# Editing a minibinder against UPF0303 protein GX458_05360

The target is the bacterial UPF0303 protein GX458_05360.

Target sequence: MSTILDDLAAEEARLVFSRFDADTAFELGRRLRTEARRRGGAVAIEVAIAGRTLFFAAMPGTTADNAGWIARKRAVVERFEHSSWYMKHLYEMRGTTIVEKSLLPLADYAPFGGAHPIRVRGVGQIGVVTVSGLPQAEDHRLVVDTLAELLVAMPADADADAAEAD

Starting binder: MSEKKKALIELFRQASPLYNDPAAGEDQKESVLKEFVHVSKNAGVPEDILATAAKGVPADDEESKQEALKALRKLPF

This is the structural model for those sequences.
Amino acid sequence: MSTILDDLAAEEARLVFSRFDADTAFELGRRLRTEARRRGGAVAIEVAIAGRTLFFAAMPGTTADNAGWIARKRAVVERFEHSSWYMKHLYEMRGTTIVEKSLLPLADYAPFGGAHPIRVRGVGQIGVVTVSGLPQAEDHRLVVDTLAELLVAMPADADADAAEAD
Amino acid sequence: MSEKKKALIELFRQASPLYNDPAAGEDQKESVLKEFVHVSKNAGVPEDILATAAKGVPADDEESKQEALKALRKLPF
């Protein structure tokens, strides 16, 4: 019987890109905004690669405070190389908190769902995609569903390279 | 004051504005409060002080926040 952590780790392992560039980041952000609206919500969205913001959008109804939550959620993924939802469940399963166990300030680290590694095959984690604005389980689900759909929609590496060569 | 007491006061000062952040969803507010309560219980905060301090986290008035801080400052460690 698998635990929630085993399931989330398997989810992270499946969400691996063959490539991820600025065009990919824009498409991910665009899909996140569209899907958030379809689900009846409003989110702020950030796609960051190597510490650089490649996409940011704030849907109507969000505020500057959503950017603060994005930064705090992203910090967790950068530090631990797991989704912020994985880290929330890890602390809960162990009966502890990020402040108590990892000695990290709550002002800077929010182990709450909505941030997820961007991983590239052969490279590892290169960045983080983060949303803030829905209940945290729904923030997480929005991100992972959108990552999965983007992966299915992307052309294979060889086909993409051949198209660019012309 | 002890390092443990200082850490609890600092955690309260972080938790209160995060709880009252207009962008915080209800489940995020609960996670913030749960963080403060959990750490405080494990640090040995007496139940009466914990009750006062925990009520201060969601409080939106300065008096209630100062009562929580005052209670934490009176911890016996």

All structures and binding outcomes here are computed predictions, not measurements.

## 1. A24F

What happens when the binder's loop residue Ala24 becomes phenylalanine?

Prediction: The design is predicted to bind worse than the start, which remains the running best. Ala24 rests against the target's Trp69, whereas the Phe24 design has no reliable bound structure. The spot may be too tight for a ring.

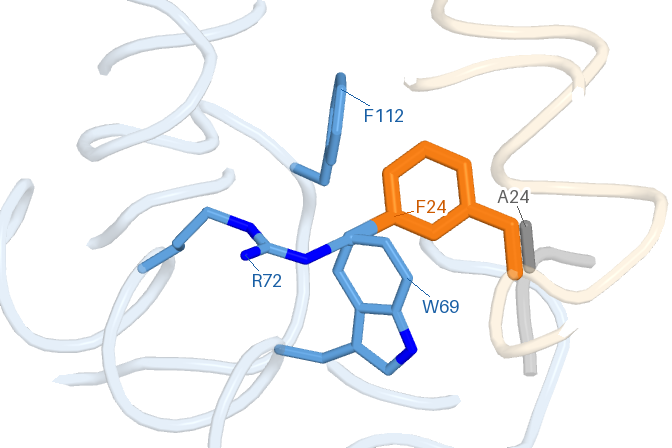
A24F beside the target's Trp69, Arg72 and Phe112, with the old side chain gray, the new one orange and target residues blue. Here and below, any dashes link polar atoms that lie close in one sampled model; some don't hold up in repeat predictions, and the text doesn't count them.

## 2. S31I

How does isoleucine fare in place of Ser31, in the binder's second helix?

Prediction: Computed binding goes down, and the edit is dropped. Ser31 touches the target's Phe112 and hydrogen-bonds to its Gln136. Isoleucine is bulkier and lacks the hydroxyl. Either could matter, but the new complex is too uncertain to tell.

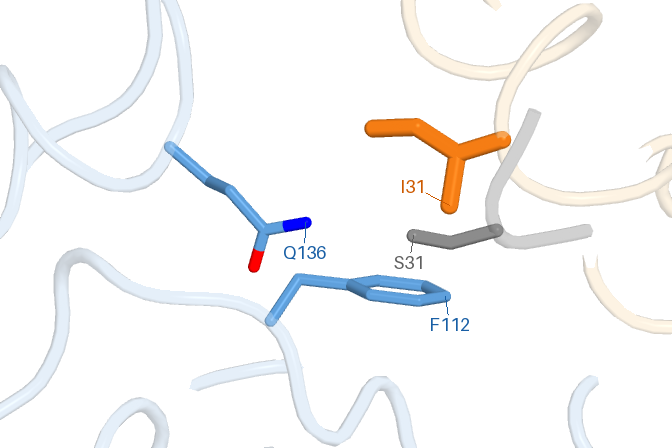
S31I with the target's Phe112 and Gln136.

## 3. D27W

What does tryptophan do at Asp27, in the same helix?

Prediction: This design scores below the running best. Asp27 lies against the target's Pro135 and Gln136 and hydrogen-bonds to the Gln136 backbone. The tryptophan design cannot be placed reliably, perhaps because a large ring cannot replace that compact polar contact.

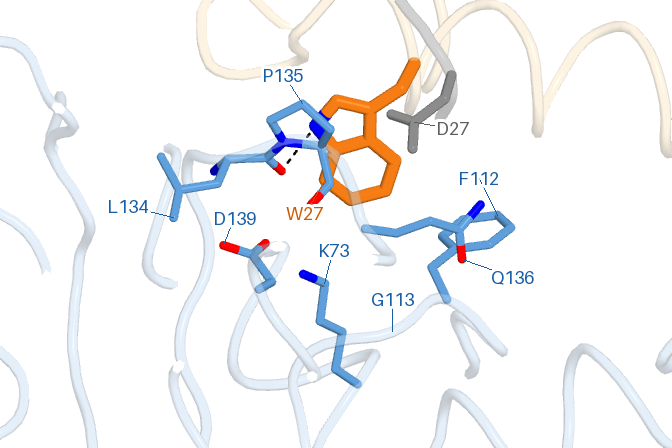
D27W among target residues including Leu134, Pro135 and Gln136.

## 4. E35S

What follows from shortening Glu35, in the second helix, to serine?

Prediction: The binder is predicted to bind worse, so Glu35 stays. It touches the target's Thr97, Val99 and Leu106, and hydrogen-bonds to Thr97 and the backbone of Ile98 and Val99. No dependable complex emerges with serine, which is probably too short to cover this patch.

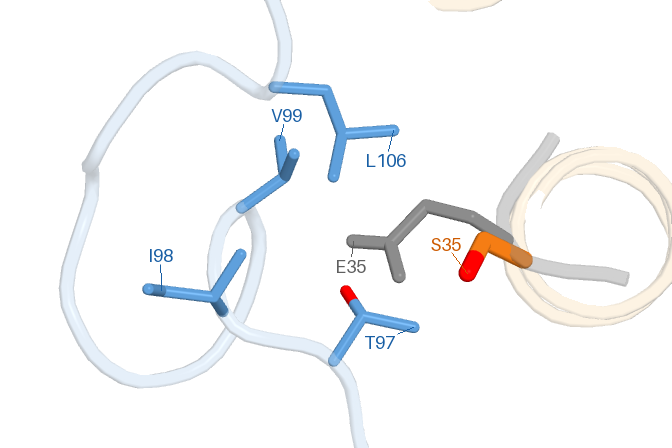
E35S with the target's Thr97, Ile98, Val99 and Leu106.

## 5. A23H

How does the binder respond to histidine at loop residue Ala23?

Prediction: Computed binding falls, and the start is still the running best. Ala23 sits against the target's helical Asp65 and Asn66. Histidine may crowd them, though its placement is unresolved.

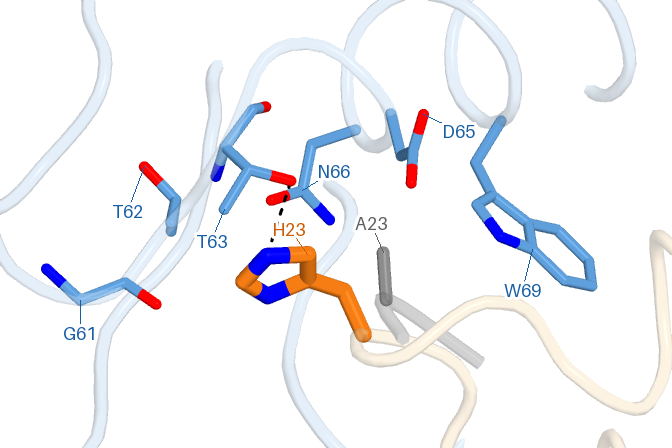
A23H near target residues including Thr63, Asp65 and Asn66.

## 6. G25T

What changes when threonine replaces Gly25 in the binder's loop?

Prediction: The design is predicted to bind far better and becomes the running best. Glycine makes no consistent target contact, while Thr25 reaches the target's Gly133 and Leu134. Elsewhere, the backbone of binder Asp27 gains a hydrogen bond to target Gln136, and binder Asp21 loses its salt bridge to target Arg72. Threonine plausibly fills unused space and steadies a flexible loop.

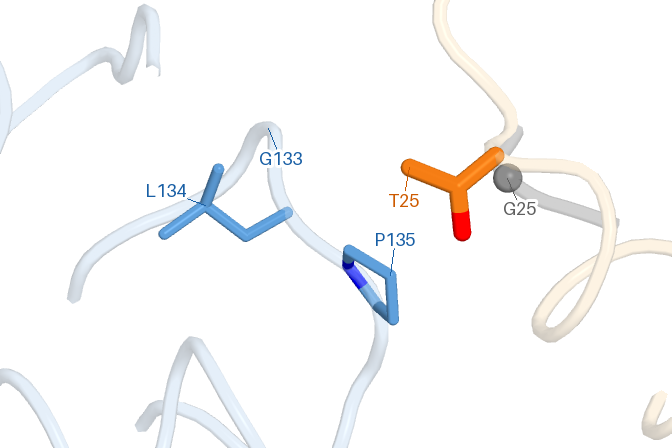
G25T beside the target's Gly133, Leu134 and Pro135.

## 7. H38Y

With Thr25 in place, what does tyrosine do at His38, in the second helix?

Prediction: Computed binding is about the same, so histidine stays. His38 lies along the target's Gly95, Thr96 and Thr97 and hydrogen-bonds to the Gly95 backbone. Tyr38 keeps only the Thr97 contact, suggesting that the others are not essential.

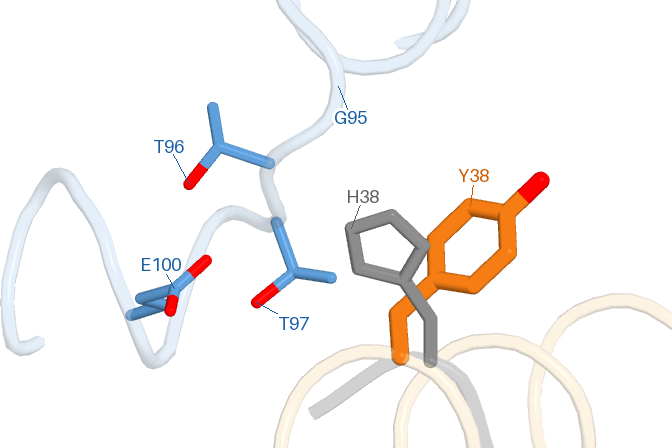
H38Y with the target's Gly95, Thr96, Thr97 and Glu100.

## 8. N42F

How does phenylalanine fare at Asn42, further along that helix?

Prediction: It scores far below the running best and is discarded. Asn42 only grazes the target's Gly95 and Glu100, while Phe42 presses against Glu100. A nonpolar ring may be a poor neighbor for that carboxylate, although the contacts hardly explain so large a drop.

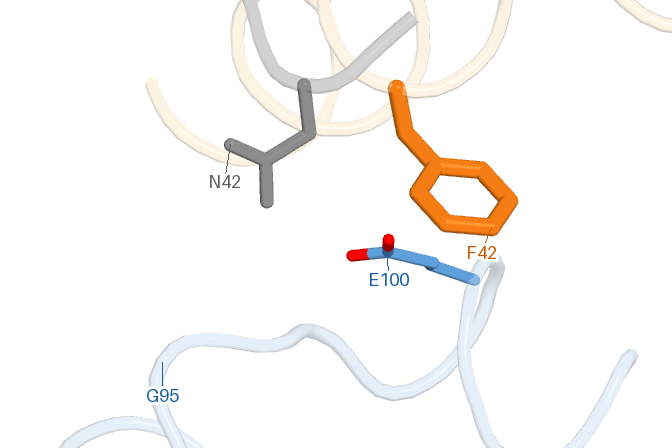
N42F next to the target's Gly95 and Glu100.

## 9. A24V

What happens with valine at the binder's Ala24?

Prediction: Computed binding goes down sharply, and alanine stays. Its fit against the target's Trp69 gives way to an uncertain complex. As with phenylalanine, the likely trouble is size, even for this modest branched side chain.

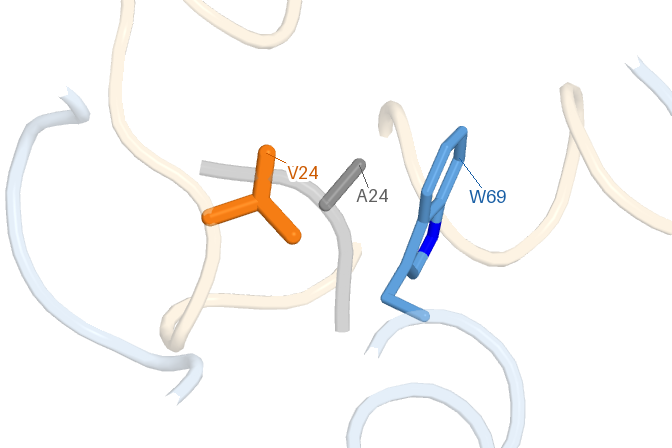
A24V beside the target's Trp69.

## 10. Q14F

What is the effect of phenylalanine at Gln14, in the binder's first helix?

Prediction: The design is predicted to bind far worse and is set aside. Gln14 touches the target's Pro105 and Ala107 and hydrogen-bonds to the backbone of Leu106 and Ala107. Phenylalanine cannot supply those bonds, which may be why no convincing complex appears.

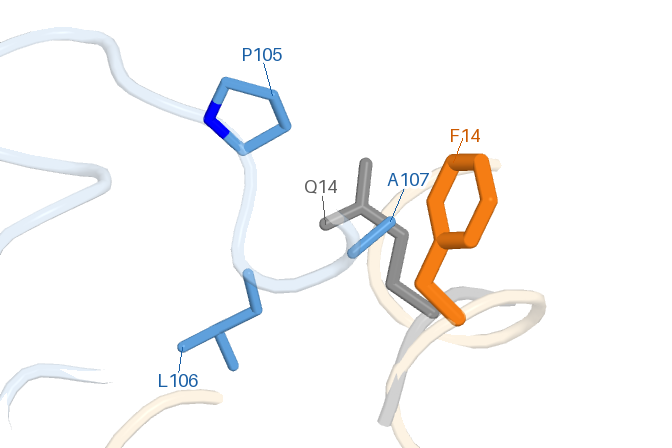
Q14F with the target's Pro105, Leu106 and Ala107.

## 11. A24I/D27Y

What happens when the binder takes isoleucine at Ala24 and tyrosine at Asp27 together?

Prediction: The pair scores far below the running best, and neither edit is kept. Ala24 meets the target's Trp69, and Asp27 its Pro135 and Gln136, but the edited binder finds no trustworthy position. Added bulk is a plausible cause at both sites, though their effects cannot be separated.

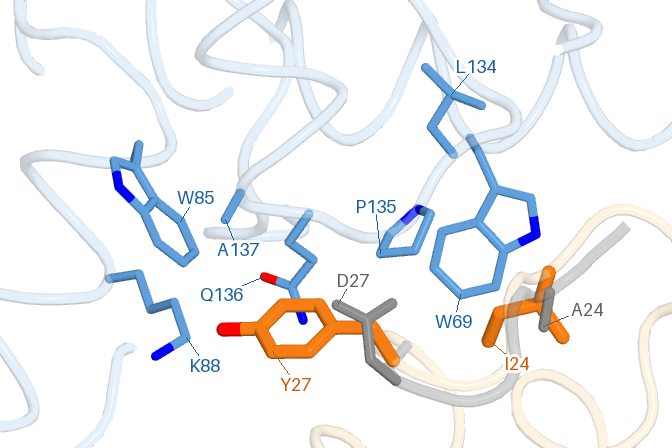
A24I/D27Y laid onto the earlier design's pose, with target residues including Trp69, Pro135 and Gln136.

## 12. D21S

How does serine fare in place of the binder's loop residue Asp21?

Prediction: Computed binding goes up, and the running best now carries G25T/D21S. Asp21 hydrogen-bonds to the target's Trp69 but sits close to its Asp65, also negatively charged. Ser21 keeps the Trp69 bond and adds one to Asp65, apparently turning repulsion into attraction.

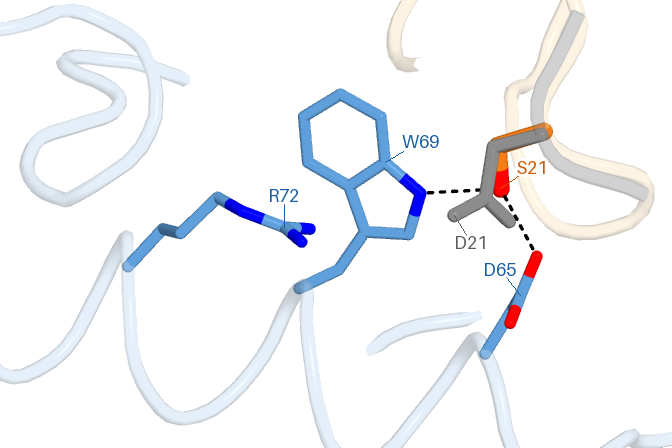
D21S with the target's Asp65, Trp69 and Arg72.

## 13. A23I

What does isoleucine do at the binder's Ala23?

Prediction: This design is predicted to bind far worse, so alanine remains. Ala23 nestles against the target's Asp65 and Asn66, while the Ile23 design yields no credible arrangement. Both polar histidine and nonpolar isoleucine lose here, which points to limited room.

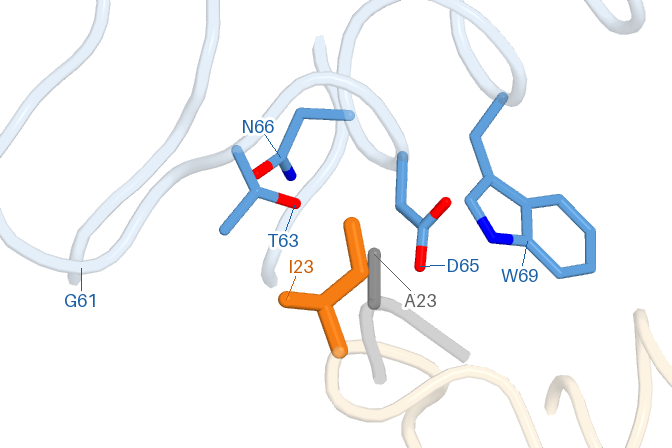
A23I near target residues including Asp65, Asn66 and Trp69.

## 14. Q28E

What follows when Gln28, in the second helix, becomes glutamate?

Prediction: The design scores above the running best and replaces it. By this stage Gln28 touches only the target's Gln136. Glu28 keeps that contact, reaches Phe112 and forms a salt bridge with Lys73. The attraction seems to outweigh the like charge of the target's nearby Asp139.

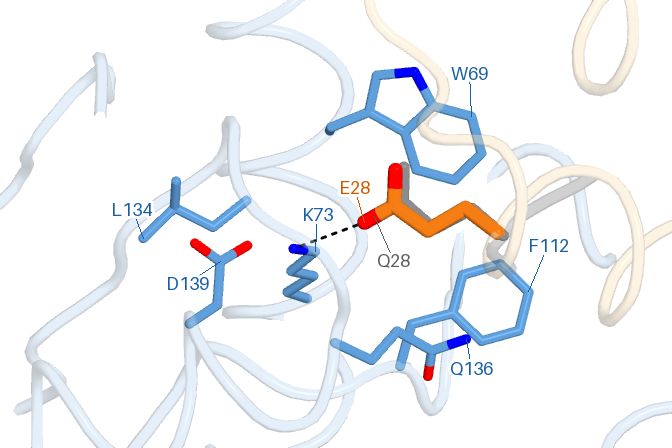
Q28E among target residues including Lys73, Phe112, Gln136 and Asp139.

## 15. E35I/N42S

How does the second helix fare with isoleucine at Glu35 and serine at Asn42?

Prediction: Computed binding rises, and both edits are kept. Ile35 gives up glutamate's hydrogen bonds and its contact with the target's Val99, but still touches Thr97 and Leu106 and adds Phe112. Ser42 retains the hydrogen bond that Asn42 makes to target Glu100 in the preceding design. Binder Val39 gains contact with Glu100, while binder Leu11 loses Val99. Isoleucine plausibly suits the nonpolar patch, but neither edit can be credited alone.

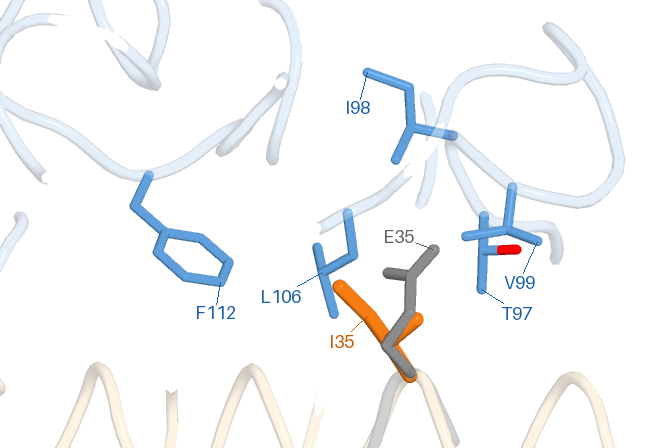
E35I with the target's Thr97, Ile98, Val99, Leu106 and Phe112.

## The overall best

The best design carries D21S/G25T/Q28E/E35I/N42S. It is predicted to bind far better than the start, with a confidently modelled interface.

Final sequence: MSEKKKALIELFRQASPLYNSPAATEDEKESVLKIFVHVSKSAGVPEDILATAAKGVPADDEESKQEALKALRKLPF

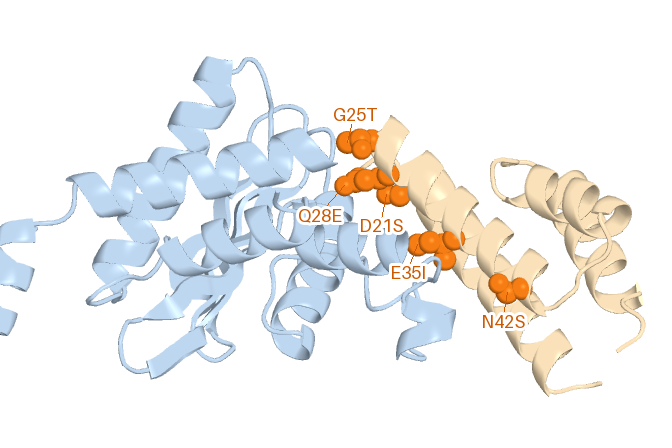
The whole final complex, with the target pale blue, the binder pale orange and side chains that differ from the start as orange spheres.

## What this target wants

In the binder's loop, the predictions favor small side chains: neutral, hydrogen-bonding Ser21 beside the target's Asp65 and Trp69, alanines at 23 and 24, and Thr25 against the target's Leu134.

In the helices, they favor polar groups at specific sites. Binder Gln14 bonds to the target's Leu106 and Ala107 backbone, binder Asp27 and Ser31 to its Gln136, and binder Glu28 pairs with its Lys73. Position 35 appears to need more bulk than serine offers, and Ile35 together with Ser42 is favored. Position 38 accepts histidine or tyrosine. The binder's Leu11, Leu18, Val32 and Val39 add nonpolar contacts but remain untested.

The predictions argue against enlarging Ala23 or Ala24, placing bulky hydrophobic side chains at binder positions 14, 27, 31 or 42, and leaving a negative charge beside the target's Asp65.